Biochemist: An arginine stands out at this site, in the company of leucines and phenylalanines. The target is a glutathione S-transferase C-terminal domain-containing protein from Pseudomonadota, and the binder is a 93-residue minibinder.

Target: MAYMVAFEIHPLNNLRVLNRLGTQFDADDDAVAQWFVHWVTATFDPLEAMLAGSRETGQFCHGDAPTLADICLYSQIWNNQRFSIPIETWPTIARIFSDLDGLPGFRNAAPPNQPDAE

Starting binder: SVSEPELVDLALKFLKAIRKDLVKEAKKKGLKKKDIWDENTDANMAFAQAAMEAKAVGGSKKELKKIFKRYLGSDLSPAEEKLIDEAVDILSQ

Folding the sequences together gives this model.
Amino acid sequence: MAYMVAFEIHPLNNLRVLNRLGTQFDADDDAVAQWFVHWVTATFDPLEAMLAGSRETGQFCHGDAPTLADICLYSQIWNNQRFSIPIETWPTIARIFSDLDGLPGFRNAAPPNQPDAE
Amino acid sequence: SVSEPELVDLALKFLKAIRKDLVKEAKKKGLKKKDIWDENTDANMAFAQAAMEAKAVGGSKKELKKIFKRYLGSDLSPAEEKLIDEAVDILSQ
Repeated sequence: MAYMVAFEIHPLNNLRVLNRLGTQFDADDDAVAQWFVHWVTATFDPLEAMLAGSRETGQFCHGDAPTLADICLYSQIWNNQRFSIPIETWPTIARIFSDLDGLPGFRNAAPPNQPDAE
Repeated sequence: SVSEPELVDLALKFLKAIRKDLVKEAKKKGLKKKDIWDENTDANMAFAQAAMEAKAVGGSKKELKKIFKRYLGSDLSPAEEKLIDEAVDILSQ
């Protein structure tokens, strides 16, 4: 179900693809941002509907314990921050992210909370 | 299966381990903090992708380890290799 992030967004929006848009097609930062936002929206819209409507959705994507889907969702949402994509567009996703961010394992692994001297 | 919470824990540990190596490599190559941010997230996605594929197809420890290596590459630290071996052990049960 929530595997859509790993297999629909990430192959099109990973760093190698975004850099290639610039080097091969001369995409500027605005064009790269539009590309990124497009694929996030194209997947998060149906993902939101599925999570909101599914009886399997609990505190997290699949019940009340985190799964690999939650790893992918959490990581994707932090990637979205680089492009200022508001998470409030997808209220179920936003709630799940908030619950995941309340877990020490997830919060301590988040890019802003990683130890970083530079 | 009963392995999902353990796999999540290993994925989070892998993210922390790969981050340490990415920061070291970024400093050596003069890369910025934001560039390693994306690679750190990509590596965690790759671990989750490998685990989901391994769970779906099954197989021997050797075969499952090949799946992880395909997604994650061959230039991994001993700590990262240990986490992959732990994930393979769980998935081969």

Structural biologist: That arginine is the target's R82. The binder reaches the largely helical site mainly through its first two helices. All the structures and binding effects here come from prediction, with none measured at the bench.

Biochemist: In the first round, how does the binder swap L12R affect the predicted favourability of binding?

Structural biologist: It drops sharply. L12, on the first helix, lies against the target's I71, G105 and F106, whereas the arginine variant cannot be reliably placed on the target. That greasy patch probably cannot accommodate a charge.

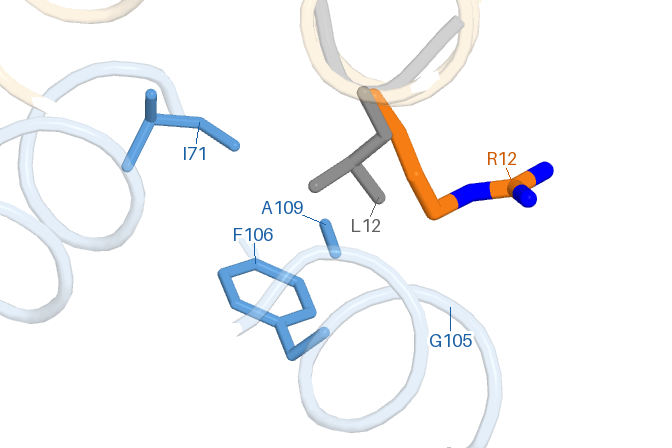
L12R beside the target's I71, G105, F106 and A109, with the old side chain gray, the new one orange and target residues blue. Here and below, any dashes link polar atoms that lie close in one sampled model; only those that persist from model to model count as bonds in the text.

Biochemist: Is V8M predicted to make the binder less sticky?

Structural biologist: Yes, much less. A turn earlier on that helix, V8 nestles among the target's P66, T67, I71 and F106. Methionine yields no trustworthy complex; it is also hydrophobic, so length or shape may be the problem.

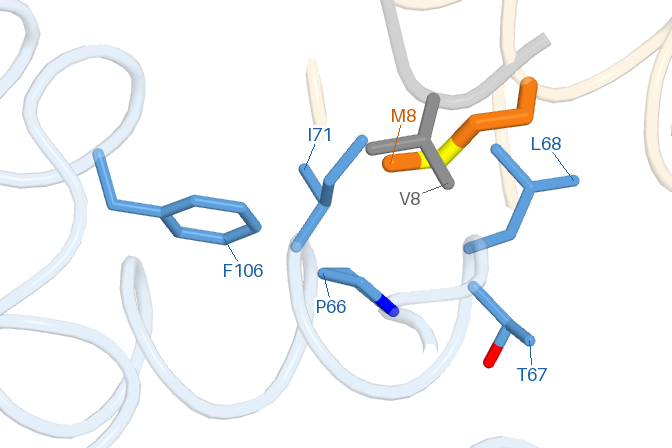
V8M with the target's P66, T67, L68, I71 and F106.

Biochemist: Can K34Y be regarded as beneficial for engaging the target?

Structural biologist: No, it is predicted to be inconsequential. K34, on the second helix, only grazes the target's R82. Tyrosine rests against Q81 and R82, with a backbone hydrogen bond to the latter, but contacts lapse elsewhere. We keep the starting sequence as the working design.

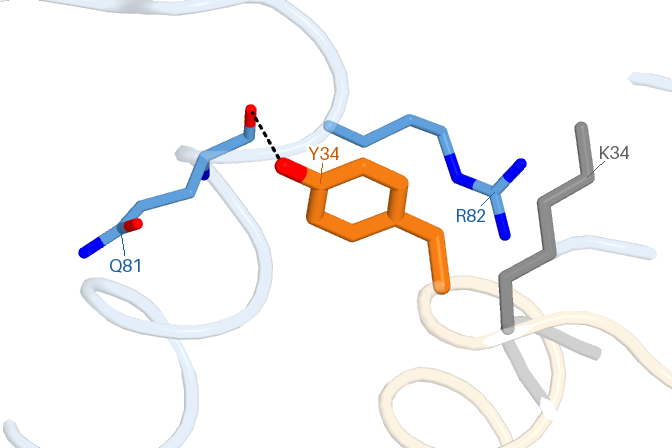
K34Y near the target's Q81 and R82.

Biochemist: How does D38P with N44Q rank against the working design?

Structural biologist: About level in predicted binding, so neither stays. Proline still meets the target's L15 and R82 but gives up aspartate's salt bridge to R82. Glutamine retains asparagine's hydrogen bond to the target's S75 and adds contact with I71. The bridge may matter little, unless the swaps offset each other.

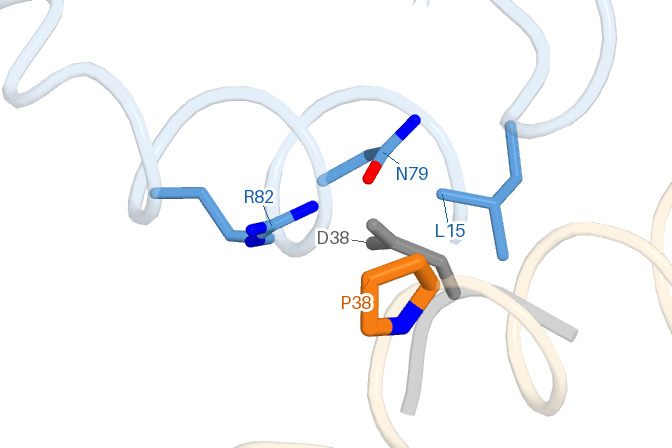
D38P with the target's L15, N79 and R82.

Biochemist: What does D42E do to the favourability of binding?

Structural biologist: In the model, essentially nothing. Both acids touch the target's H10 and N14 and hydrogen-bond to its L15 backbone. The longer glutamate adds contact with L15, while the binder's N40 loses a hydrogen bond to the target's Q114. D42 remains.

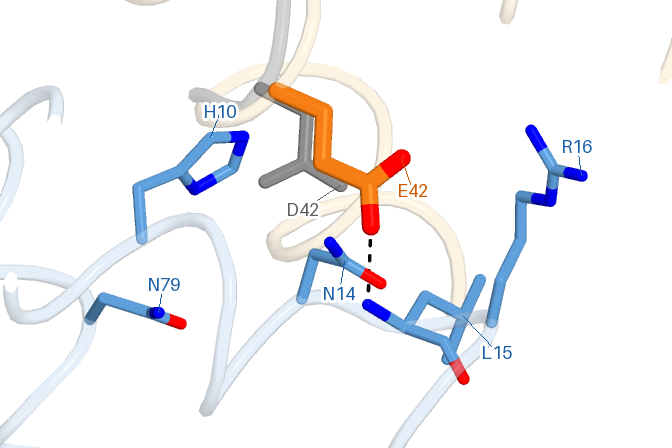
D42E among the target's H10, N14, L15, R16 and N79.

Biochemist: Does the binder become less sticky with D38F?

Structural biologist: No, it is predicted to become stickier. Phenylalanine forfeits the salt bridge but keeps the target's L15 and R82 as neighbours and reaches L18, F36, N79 and F83. The ring seems to fill a hydrophobic pocket that aspartate leaves empty. F38 joins the working design.

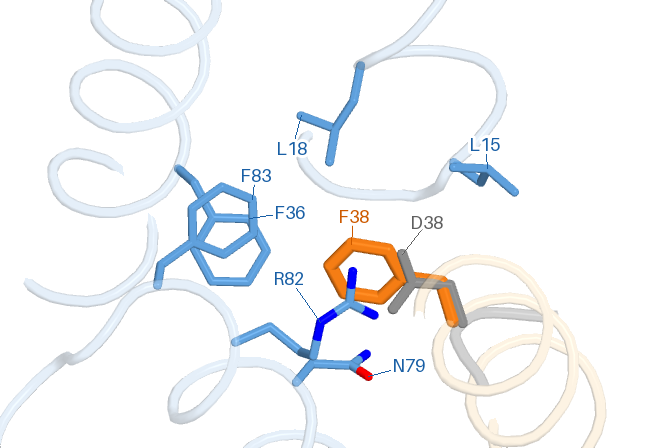
D38F with the target's L15, L18, F36, N79, R82 and F83.

Biochemist: Are A11I and F38S together good for engagement?

Structural biologist: No, they are modelled as detrimental and are dropped. Isoleucine, on the first helix, touches the target's I71 just as alanine does. Serine hydrogen-bonds to the target's N79 and R82 but loses L18, F36 and F83. Emptying the pocket is the likely cost, though the swaps aren't separated.

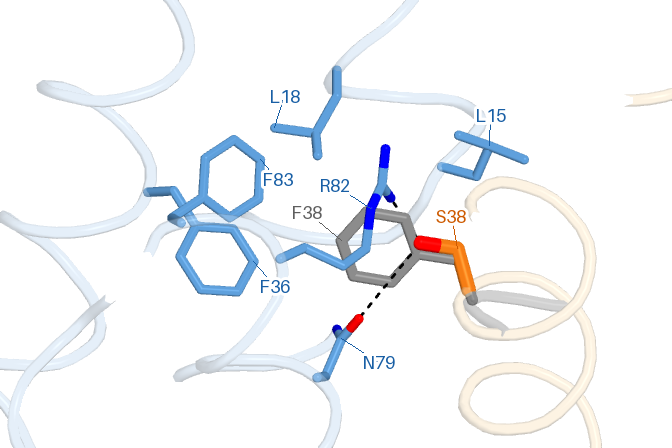
F38S with the target's L15, L18, F36, N79, R82 and F83.

Biochemist: Where should W37D plus K65R rank?

Structural biologist: Above the working design in predicted binding, and both are adopted. Tryptophan spans the target's W78, R82, P111 and P112; aspartate retains only P111. Position 65, on the third helix, has no lasting target contact as lysine or arginine. A few contacts appear elsewhere, but they don't clearly explain the gain, and neither swap can claim it alone.

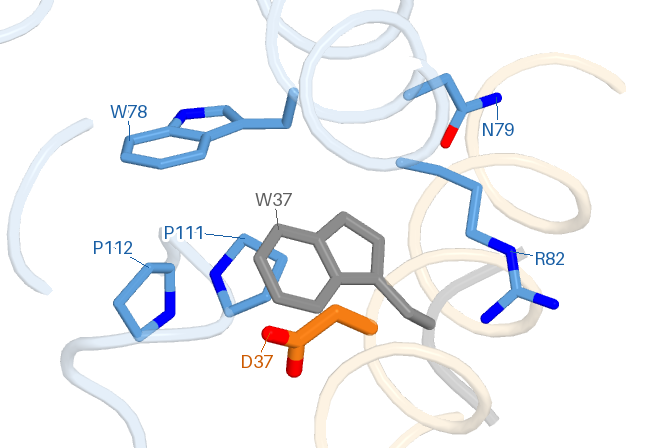
W37D beside the target's W78, N79, R82, P111 and P112.

Biochemist: How does binding favourability respond to L12V with D42N?

Structural biologist: The computed favourability falls, so both are discarded. Valine merely brushes the target's I71, G105 and A109 and misses F106, all of which leucine covers. Asparagine 42 trades hydrogen bonds with the target's H10 and L15 backbone for one to N79. Either change could be responsible.

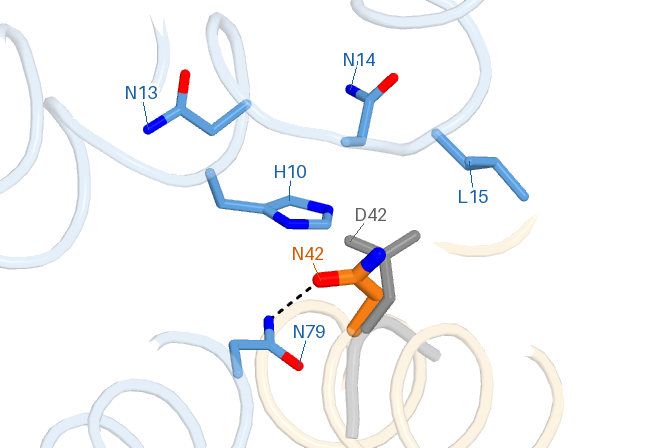
D42N among the target's H10, N13, N14, L15 and N79.

Biochemist: Would Q49M leave the binder less sticky?

Structural biologist: No, about equally sticky by prediction. Late in the second helix, glutamine hydrogen-bonds to the target's A6 backbone and H10. Methionine cannot match those bonds but still lies against F7 and H10, so they look dispensable here. Q49 stays.

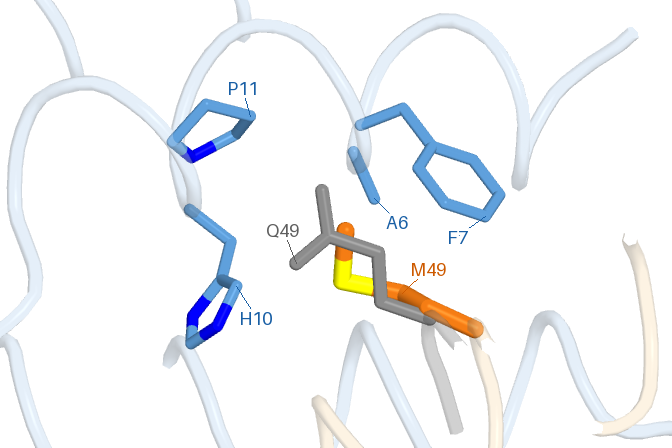
Q49M near the target's A6, F7, H10 and P11.

Biochemist: Does the binder's L15D benefit engagement?

Structural biologist: No, it is predicted to be strongly detrimental. This first-helix leucine leans on the target's A109, which aspartate hardly reaches, and the binder's L12 and K16 lose A109 too. A carboxylate is probably costly against that nonpolar surface, so the leucine stays.

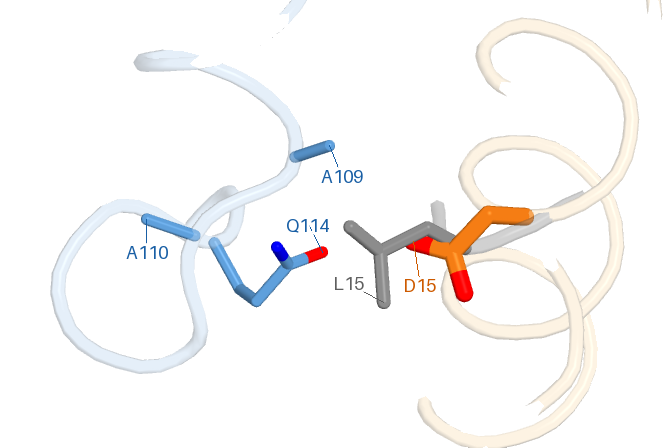
The binder's L15D beside the target's A109, A110 and Q114.

Biochemist: How would you rank E4N combined with L12M?

Structural biologist: Below the working design in modelled binding, so we keep neither. E4, in the binder's opening loop, touches the target's T67 and hydrogen-bonds to its L68 backbone; asparagine holds no steady contact. Methionine 12 keeps the target's I71 and F106 but loses G105 and A109. Both losses may contribute.

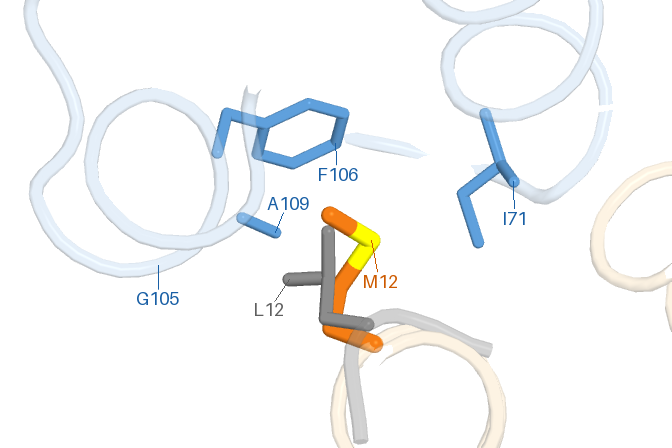
L12M with the target's I71, G105, F106 and A109.

Biochemist: Does N44A shift the favourability of binding?

Structural biologist: It is predicted to be about unchanged. Alanine gives up the hydrogen bond to the target's S75 and only skims S75 and I71, suggesting that bond contributes little. The working design keeps N44.

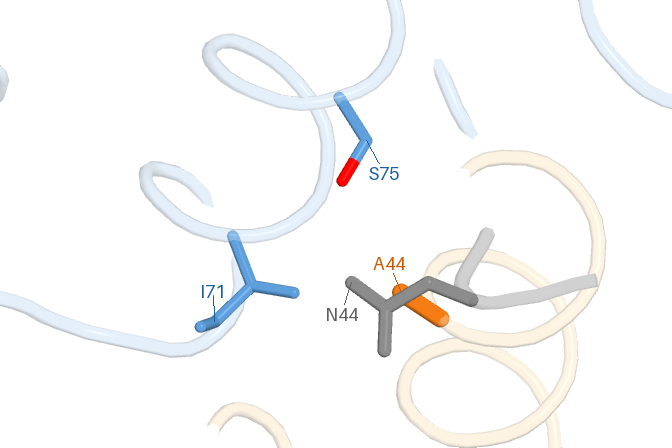
N44A near the target's I71 and S75.

Biochemist: With E4D and F38D, is the binder less sticky?

Structural biologist: Yes, the prediction is less sticky, and the pair is set aside. The shorter acid at position 4 loses the target's T67 and L68. Aspartate 38 restores the salt bridge to the target's R82 but abandons the hydrophobic pocket. That reverses an earlier gain, although position 4 may share the blame.

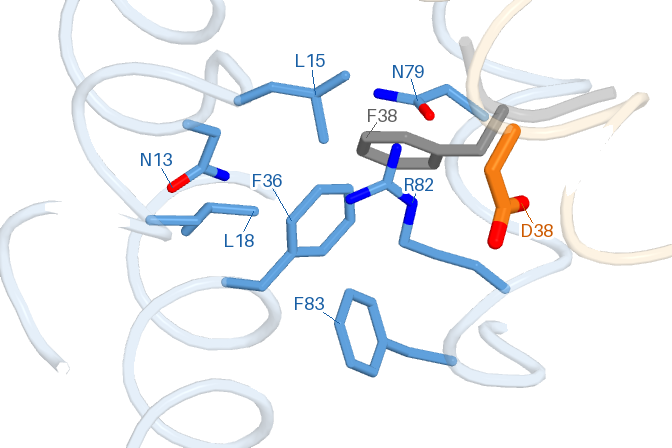
F38D with the target's N13, L15, L18, F36, N79, R82 and F83.

Biochemist: Can L12S with R19M be counted as beneficial?

Structural biologist: No, the pair is predicted to be severely detrimental and goes no further. It removes leucine's cover of the target's I71 patch, along with first-helix R19's contacts to P111 and Q114 and salt bridge to D116. No dependable bound arrangement emerges, so I can't apportion the damage.

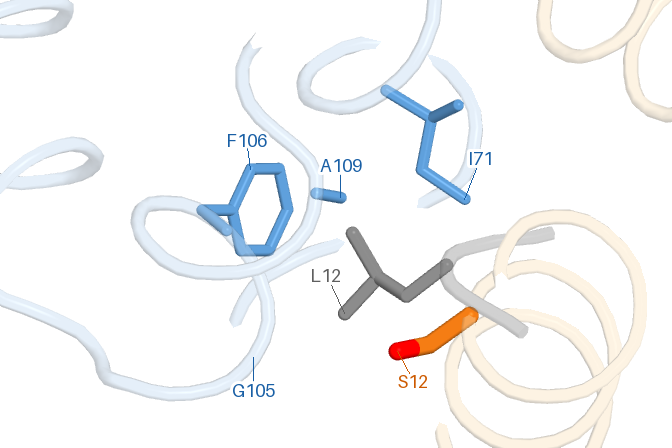
L12S with the target's I71, G105, F106 and A109.

Biochemist: Where does F38E rank?

Structural biologist: Below the working design for predicted binding. Glutamate touches the target's L15 and forms a salt bridge with R82, but loses L18, F36, N79 and F83. This lone swap suggests that filling the pocket is worth more than pairing the charge. F38 stays.

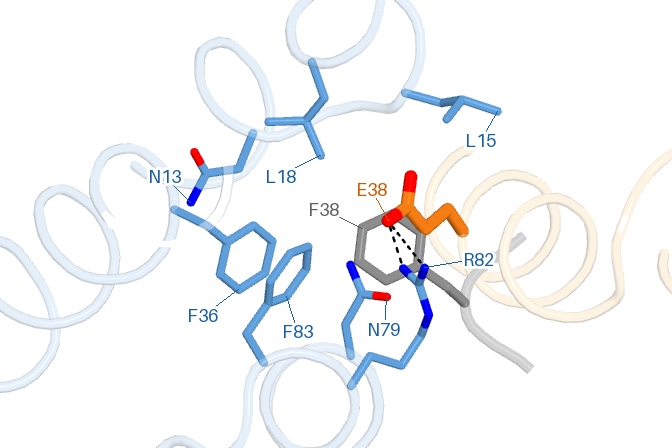
F38E with the target's N13, L15, L18, F36, N79, R82 and F83.

Biochemist: How do K16I and T41A together affect binding favourability?

Structural biologist: It rises in the prediction, and both enter the working design. Isoleucine, on the first helix, keeps lysine's contact with the target's A109 and drops Q114. Alanine, on the second, retains the target's S75 but loses P111 and a hydrogen bond to N79. Meanwhile the binder's L15 backbone gains a hydrogen bond to Q114, and R19 gains one to the P111 backbone. The helices may settle better, but neither swap is isolated.

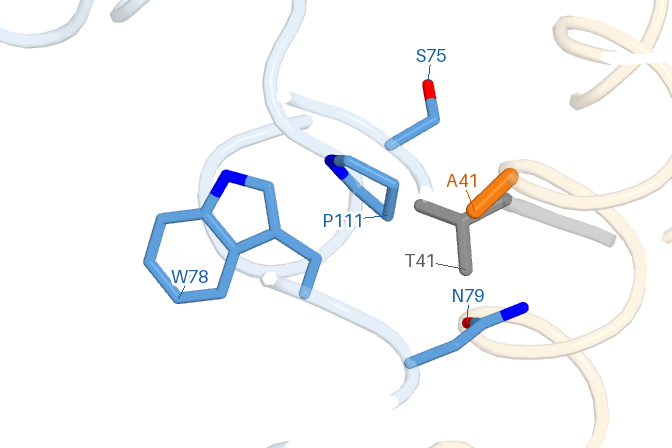
T41A beside the target's S75, W78, N79 and P111.

Biochemist: Do N40Q and Q49M make the binder less sticky?

Structural biologist: Yes, that is the predicted effect, so neither is kept. Glutamine 40, on the second helix, still touches the target's P111 but loses asparagine's hydrogen bond to Q114, and the binder's L15 loses its bond there too. Methionine 49 keeps the target's F7 and H10 without hydrogen bonding. Q49M alone was neutral earlier, which points tentatively to N40Q, though the background has changed.

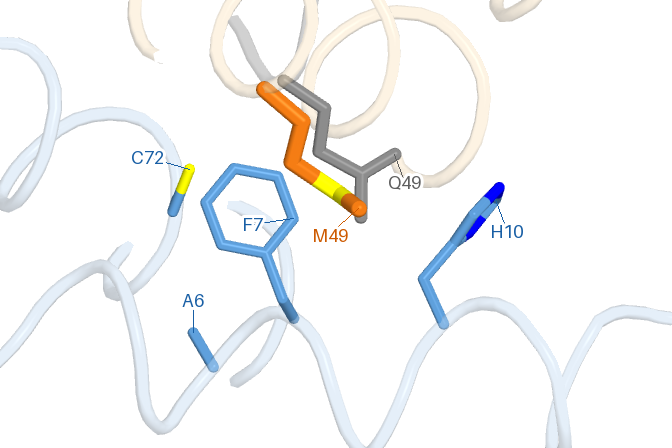
Q49M near the target's A6, F7, H10 and C72.

Biochemist: Which design comes out best overall?

Structural biologist: The one carrying K16I, W37D, D38F, T41A and K65R. Its predicted binding is far better than the starting design's, and its interface is modelled confidently.

Final binder: SVSEPELVDLALKFLIAIRKDLVKEAKKKGLKKKDIDFENADANMAFAQAAMEAKAVGGSKKELRKIFKRYLGSDLSPAEEKLIDEAVDILSQ

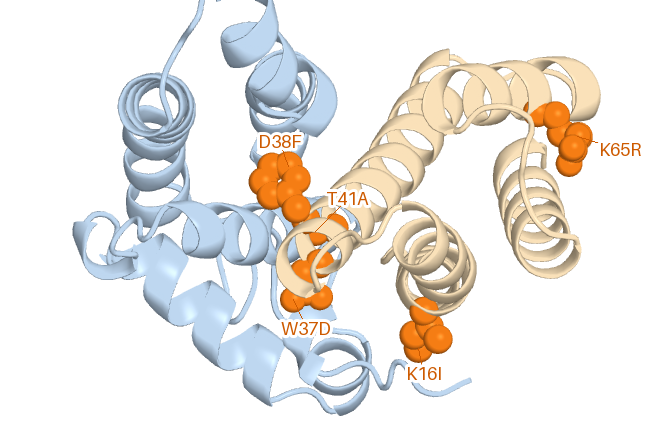
The whole final complex, with the target pale blue, the binder pale orange and side chains that differ from the start as orange spheres.

Biochemist: So what does this target want from a binder?

Structural biologist: The predictions favor hydrophobic side chains of the right shape in two places. On the first helix, V8, L12 and L15 cover the target's I71, F106 and A109. On the second, F38 occupies the pocket formed by the target's L15, L18 and F36 beside R82.

Around those, they favor keeping the binder's E4 for the target's L68 backbone, R19 for D116 and N40 for Q114, though that evidence comes from paired swaps. Likewise, the binder's I16 with A41, and D37 with R65, are supported only as pairs. Binder positions 34, 44 and 49 look tolerant, and 42 accepts either acid.

They argue against charge at binder positions 12 and 15, methionine at 8, and giving up the ring at 38 for an acid, however inviting the target's R82 looks.